Engineer: This site on an IseA family DL-endopeptidase inhibitor from Paenibacillus pairs greasy helical side chains with glycine-rich loops that offer largely backbone. How does a nanobody grip both?

The target: MKPTQLDKLNHESAIPLVLEAQSRYLYAISGGSSVGESFQRNGKSYRYLSEDIGTKTKLINYLTQAYTKQASEQFVGKFFVEINGKLAQLDADGGNLLEFNRATAKMVTMTPVKRSYLLTVPYPAETKKANEKITVNFEKVGSYWKISSAPHVIF

The starting nanobody: QVQLQESGGGLEQPGGSLRLSCATSGVDFSIIKSGWYRQAPGKQRELVATFFVFISPKYADFVEGRFTISRDNAKNTVYLQMNGLRPEDTAVYYCHAFLYTYDGGRFRHYWGQGTQVTVSS

Analyst: In principle, with nonpolar packing on the helix and hydrogen bonds along the loops. All structures and effects here are inferred from computer predictions of the interface, not measured. Numbering runs sequentially along each chain, without an antibody scheme.

Engineer: Take F54W+Y102F. In CDR2, F54 rests on the target's S23 and L26; in CDR3, Y102 rests on target L97 and T127.

Analyst: The pair is predicted to be tolerated, but the working design stays unchanged. W54 adds target M1 and F102 adds P124 and E126, while binder K33 loses a hydrogen bond and F52 a contact. Gains and losses may cancel.

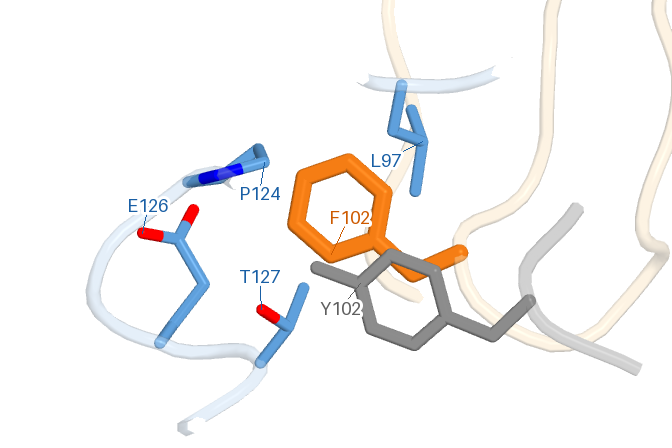
Y102F beside target L97, P124, E126 and T127, with the old side chain gray, the new one orange and target residues blue. In every panel, a dashed line is a polar contact in that particular model; the text counts only contacts that most of the models share.

Engineer: And K33H+T50N+Y102L+R106L? K33 in CDR1 hydrogen-bonds to target S30 and G32, T50 grazes target S33, and CDR3's R106 forms a salt bridge with target D93.

Analyst: The predicted effect is strongly negative, with no reliable pose. Histidine may lack lysine's reach, though four replacements share the blame.

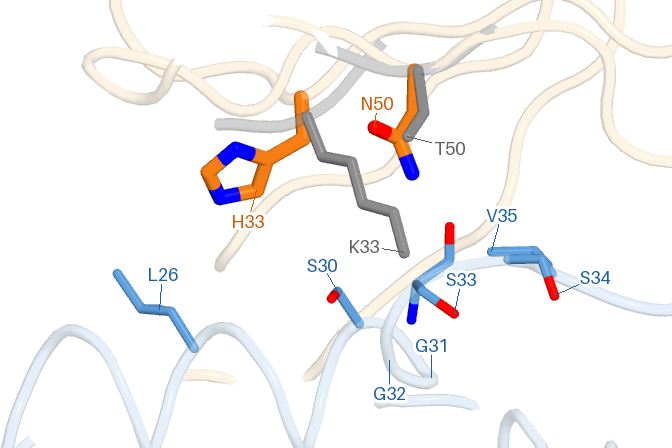
K33H and T50N, overlaid on the earlier pose, near target S30, G32 and S33.

Engineer: What about Y100R+Y102R+F107S+H109I, all in CDR3? On the target, Y100 covers G95, N96 and L97, F107 contacts L26 and the G94–G95 loop, and H109 meets S30, V35 and R47.

Analyst: This is expected to be a far weaker binder, and its placement is uncertain. Removing four rings probably strips away much of the loop's packing.

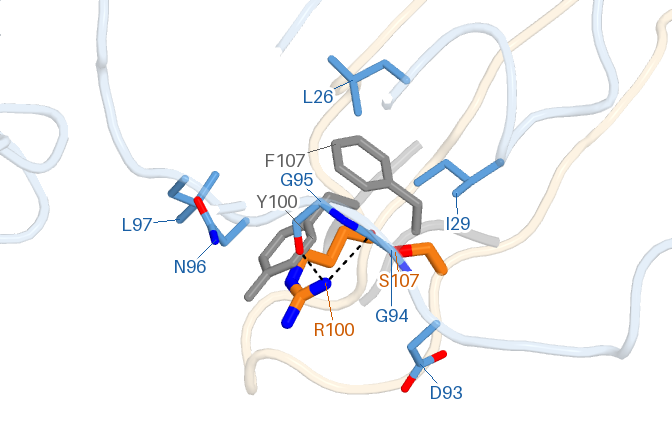
Y100R and F107S with target L26, I29 and D93 through L97.

Engineer: F52W+F98Y? CDR2's F52 lies against target L26 and Y27, and CDR3's F98 against target I29, S30 and A92.

Analyst: It is predicted to be severely damaging, leaving no dependable complex. Both positions stay aromatic, so perhaps one has no room for a larger ring or a hydroxyl.

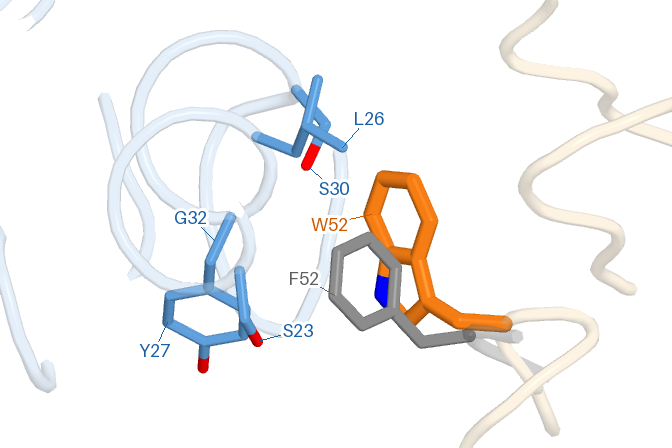
F52W, overlaid on the earlier pose, near target S23, L26 and Y27.

Engineer: Consider S30D+F54L+R106W+H109F. The binder's own S30, in CDR1, brushes target L97; the others contact the target's helix, D93 and V35, respectively.

Analyst: The predicted effect is heavily negative. Without a trustworthy pose, I can only suspect the charge beside leucine or the added CDR3 bulk.

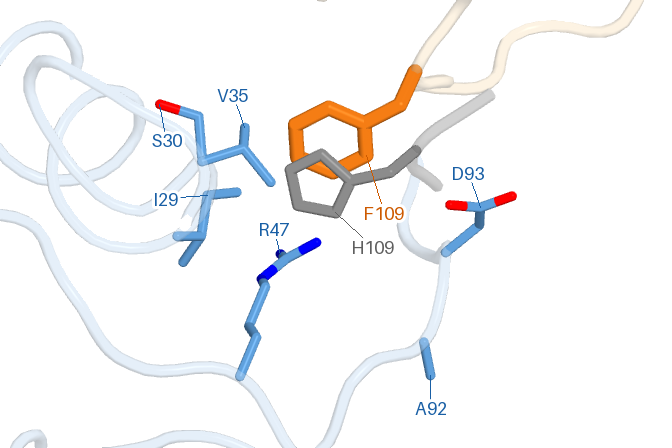
H109F among target S30, V35, R47 and A92.

Engineer: How does T50A+F52Q+G105H+H109Y fare? G105 in CDR3 skims target G95, T50 skims S33, and F52 and H109 pack against the helix and V35, respectively.

Analyst: A much weaker binder is expected, with no convincing arrangement. Glutamine would be a poor substitute for a ring against target L26 and Y27, though its effect isn't isolated.

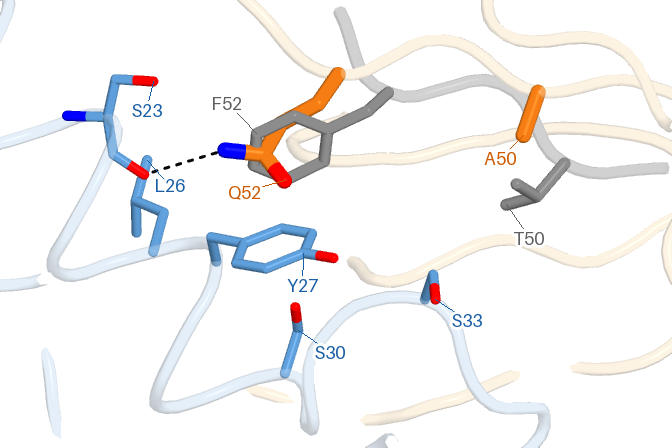
F52Q and T50A near target L26, Y27 and S33.

Engineer: Y102L+H109N replaces the rings on target L97 and T127 and on target S30, V35 and R47.

Analyst: That is predicted to be damaging. Both new side chains only graze those partners, and binder Y37 and Y100 each lose a contact. A new salt bridge from binder R108 to target D93 apparently cannot compensate for the thinner packing.

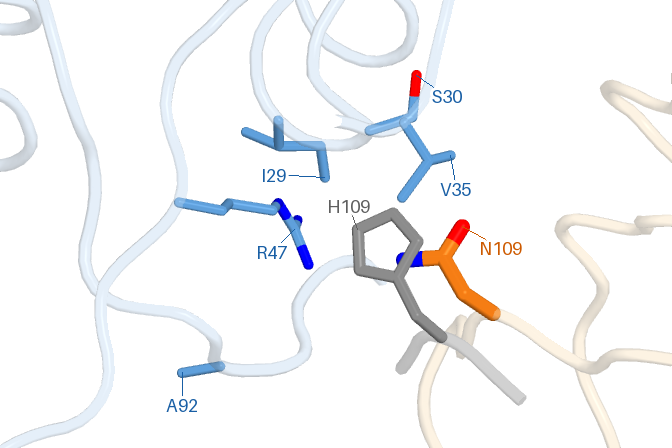
H109N beside target S30, V35 and R47.

Engineer: And F107S+H109N? Besides packing on target L26 and G95, F107 makes a backbone hydrogen bond to G94.

Analyst: The predicted effect is sharply negative, and no pose is credible. The previous design shares H109N and keeps a pose, suggesting that F107S costs more than Y102L. Serine retains the backbone but cannot cover a leucine.

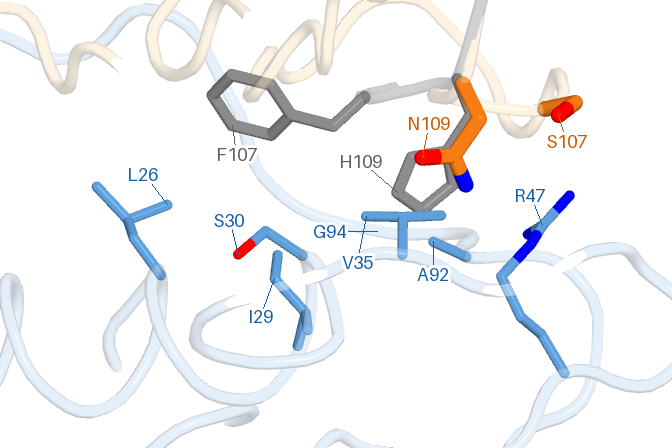
F107S and H109N, overlaid on the earlier pose, near target L26, V35, R47 and G94.

Engineer: What of F98L+Y100F+Y102N+F107L, changing the CDR3 rings over the target's helix and G95–L97 stretch?

Analyst: This is expected to be a much weaker binder, with an unresolved position. Three replacements remain hydrophobic, so greasiness alone seems insufficient; ring shape may matter.

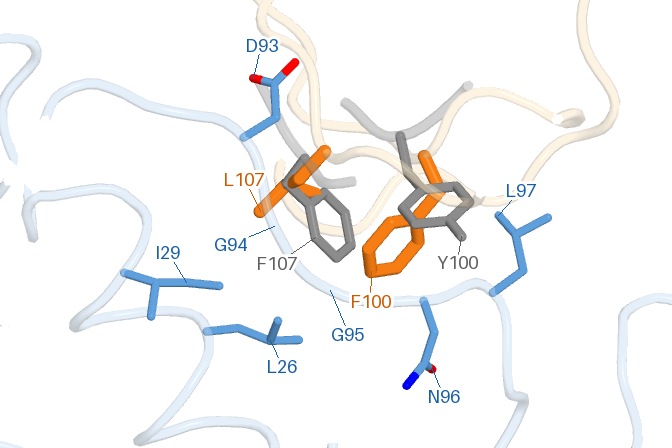
F107L and Y100F with target L26, I29 and G94 through L97.

Engineer: F52R+F54T alters both CDR2 rings on target L26.

Analyst: The predicted effect is negative. R52 keeps only target Y27, T54 makes no consistent contact, and binder Y37 loses target S34. Uncovering L26 is a plausible cause.

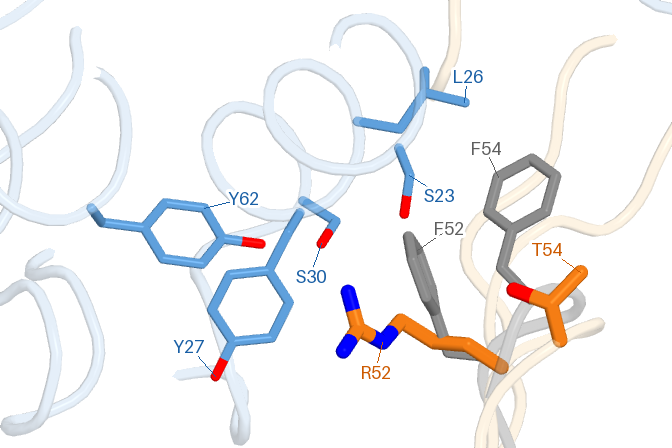
F52R and F54T near target S23, L26 and Y27.

Engineer: Now I55G+D103E+G105E+R106S. CDR2's I55 touches target M1, CDR3's D103 has no stable partner, G105 skims target G95, and R106 pairs with target D93.

Analyst: This is predicted to be advantageous and becomes the working design, carrying all four forward. G55 and E103 make no steady contact, but E105 forms a backbone hydrogen bond with target G94. S106 still touches D93, whose salt bridge passes to binder R108. Y100 gains a hydrogen bond to the target's G95 backbone, and F107 reaches target I29. CDR3 may sit more snugly, though no single replacement earns the credit.

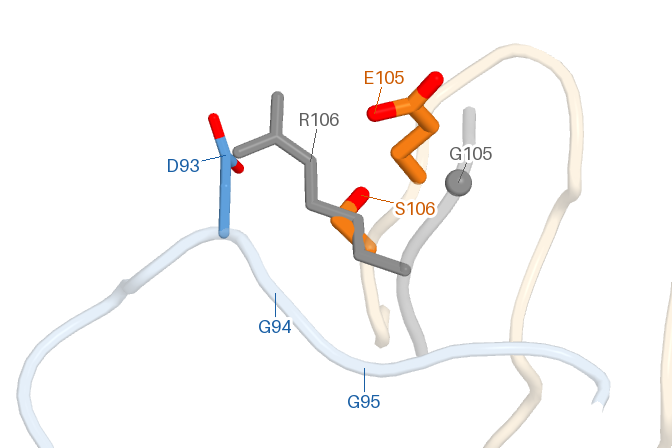
R106S and G105E beside target D93, G94 and G95.

Engineer: From there, S30T+Y100F+E105G+S106R? Binder S30 brushes target L97, while the others contact target G95, G94 and D93, respectively.

Analyst: The predicted effect is neutral, so the working design stands. T30 still just brushes L97, the hydrogen bonds from positions 100 and 105 disappear, and R106 takes the salt bridge back from R108. F100 keeps its packing, suggesting that the ring matters more than the hydroxyl.

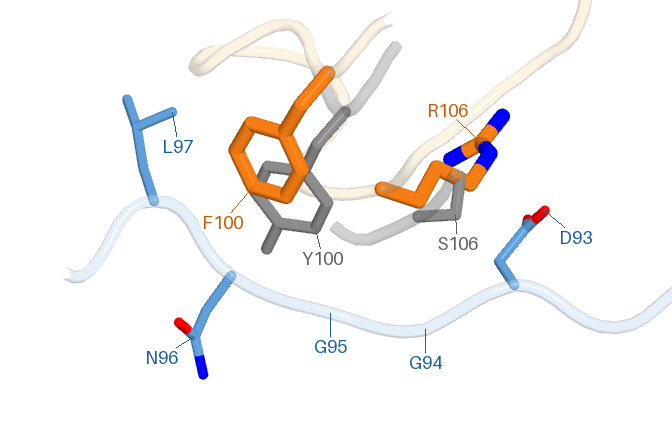
Y100F and S106R along target D93 through L97.

Engineer: I32T+F98R+E105L+S106A? CDR1's I32 packs against target L26, F98 against I29 and S30, and E105 and S106 meet G94 and D93.

Analyst: It is predicted to be very damaging, with no reliable docking. Polar and charged groups probably suit the helix's nonpolar patch poorly.

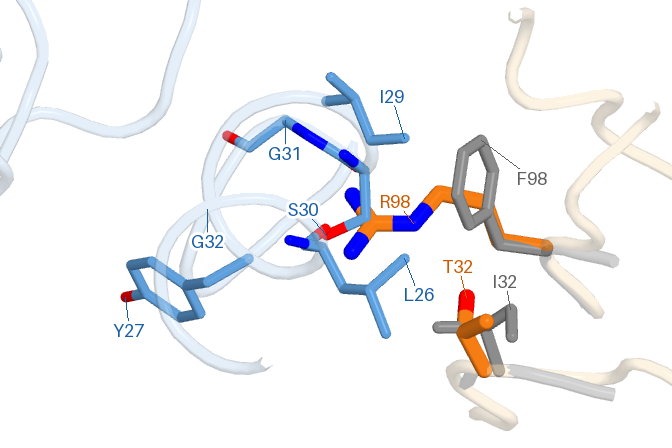
F98R and I32T, overlaid on the earlier pose, near target L26, I29 and S30.

Engineer: What about K58V+F98V? K58 in CDR2 only grazes target Y27, and F98 covers target I29 and S30.

Analyst: Expect a far weaker binder, again without a clear pose. Given K58's marginal contact, I suspect the lost ring, although K58 could support the nanobody's own structure.

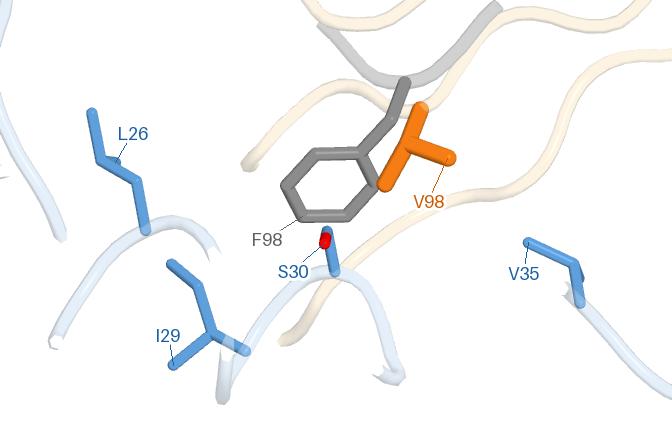
F98V, overlaid on the earlier pose, near target L26, I29, S30 and V35.

Engineer: Take Y100N+Y102F+R108K+H109G. On the target, Y100 covers G95 through L97, Y102 now touches L97 and hydrogen-bonds to K129, R108 pairs with D93, and H109 meets S30, V35 and R47.

Analyst: The predicted effect is strongly negative. N100 hydrogen-bonds to the target's N96 backbone but loses the packing, while K108 and G109 have no steady partners. F102 contacts target L97, P124 and E126. Since Y102F appears in a tolerated design, the other losses seem likelier causes.

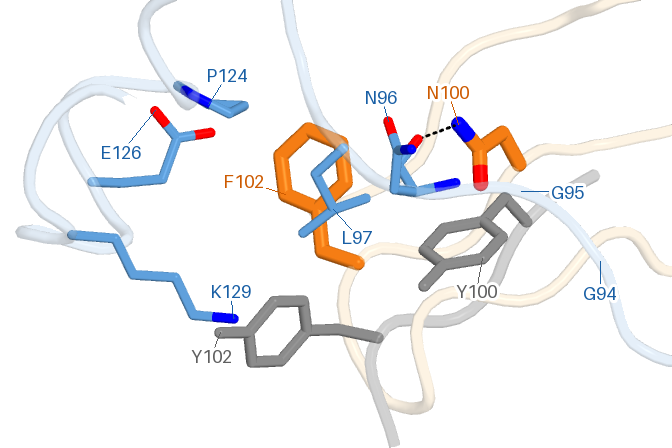
Y102F and Y100N near target N96, L97, P124 and E126.

Engineer: And Y100D+S106K, at the ring over target G95 through L97 and the serine against D93?

Analyst: The pair is predicted to be highly damaging, and no pose is dependable. Position 106 accommodates arginine in other designs, so I suspect aspartate, which removes a ring and puts charge near backbone carbonyls.

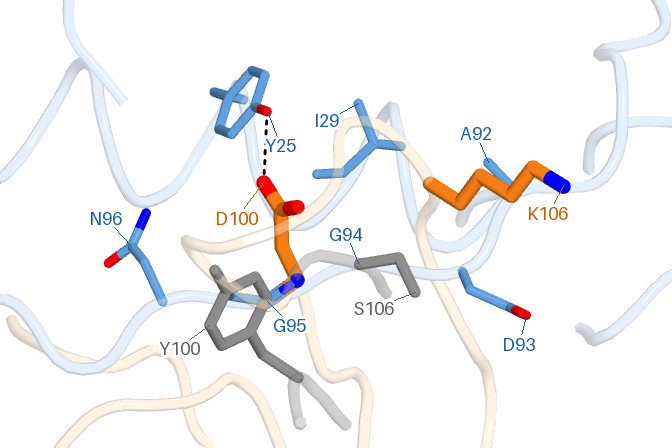
Y100D and S106K near target D93, G94, G95 and N96.

Engineer: How about S30T+Y102H? Binder S30 brushes target L97, and Y102 contacts L97 and K129.

Analyst: This is expected to be a stronger binder and becomes the working design. T30 packs against target L97, and H102 against P124 and T127. Binder E105 and F107 form backbone hydrogen bonds with target G95 and D93, while R108 trades its salt bridge for contact with A92. The smaller ring may let CDR3 resettle as threonine's methyl covers L97. S30T also appears in a neutral design, so its benefit may depend on context.

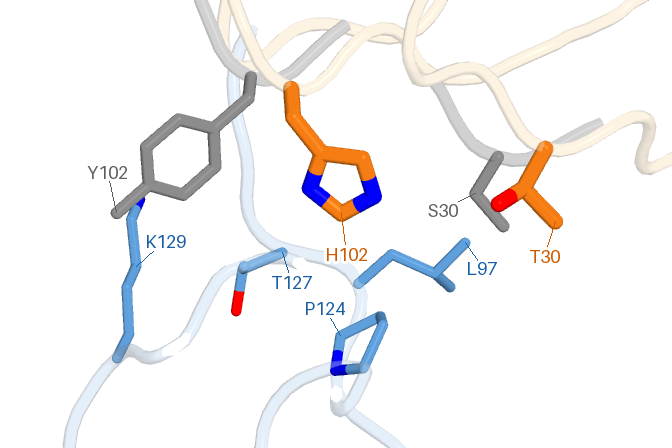
Y102H and S30T with target L97, P124, T127 and K129.

Engineer: Which design is best overall?

Analyst: That one, with S30T+I55G+Y102H+D103E+G105E+R106S. It is predicted to be a much stronger binder than the start, with a confidently modelled interface.

Its sequence: QVQLQESGGGLEQPGGSLRLSCATSGVDFTIIKSGWYRQAPGKQRELVATFFVFGSPKYADFVEGRFTISRDNAKNTVYLQMNGLRPEDTAVYYCHAFLYTHEGESFRHYWGQGTQVTVSS

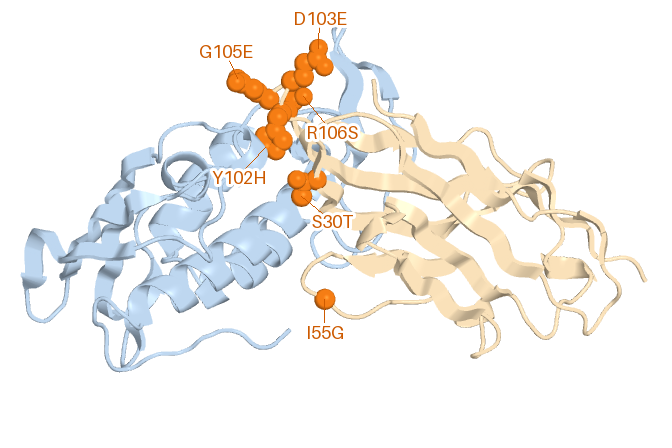
The whole final complex, target pale blue and binder pale orange, with side chains that differ from the start as orange spheres.

Engineer: So what does this target want?

Analyst: The predictions favor nonpolar cover for the target's helix around L26 and I29, supplied by I32 and phenylalanines at 52, 54, 98 and 107, with tryptophan also tolerated at 54. They favor rings at 100 and 102, histidine at 109, and backbone hydrogen bonds to the target's D93–G95 loop. Binder K33 supplies hydrogen bonds to target S30 and G32, while framework Y37 and W111, never varied, contact target V35. A salt bridge to D93 appears optional. They disfavor replacing the interface rings with small, aliphatic or charged side chains, and even conservative changes at 52 and 98 together. Because replacements always come in groups, each position's preference remains an inference.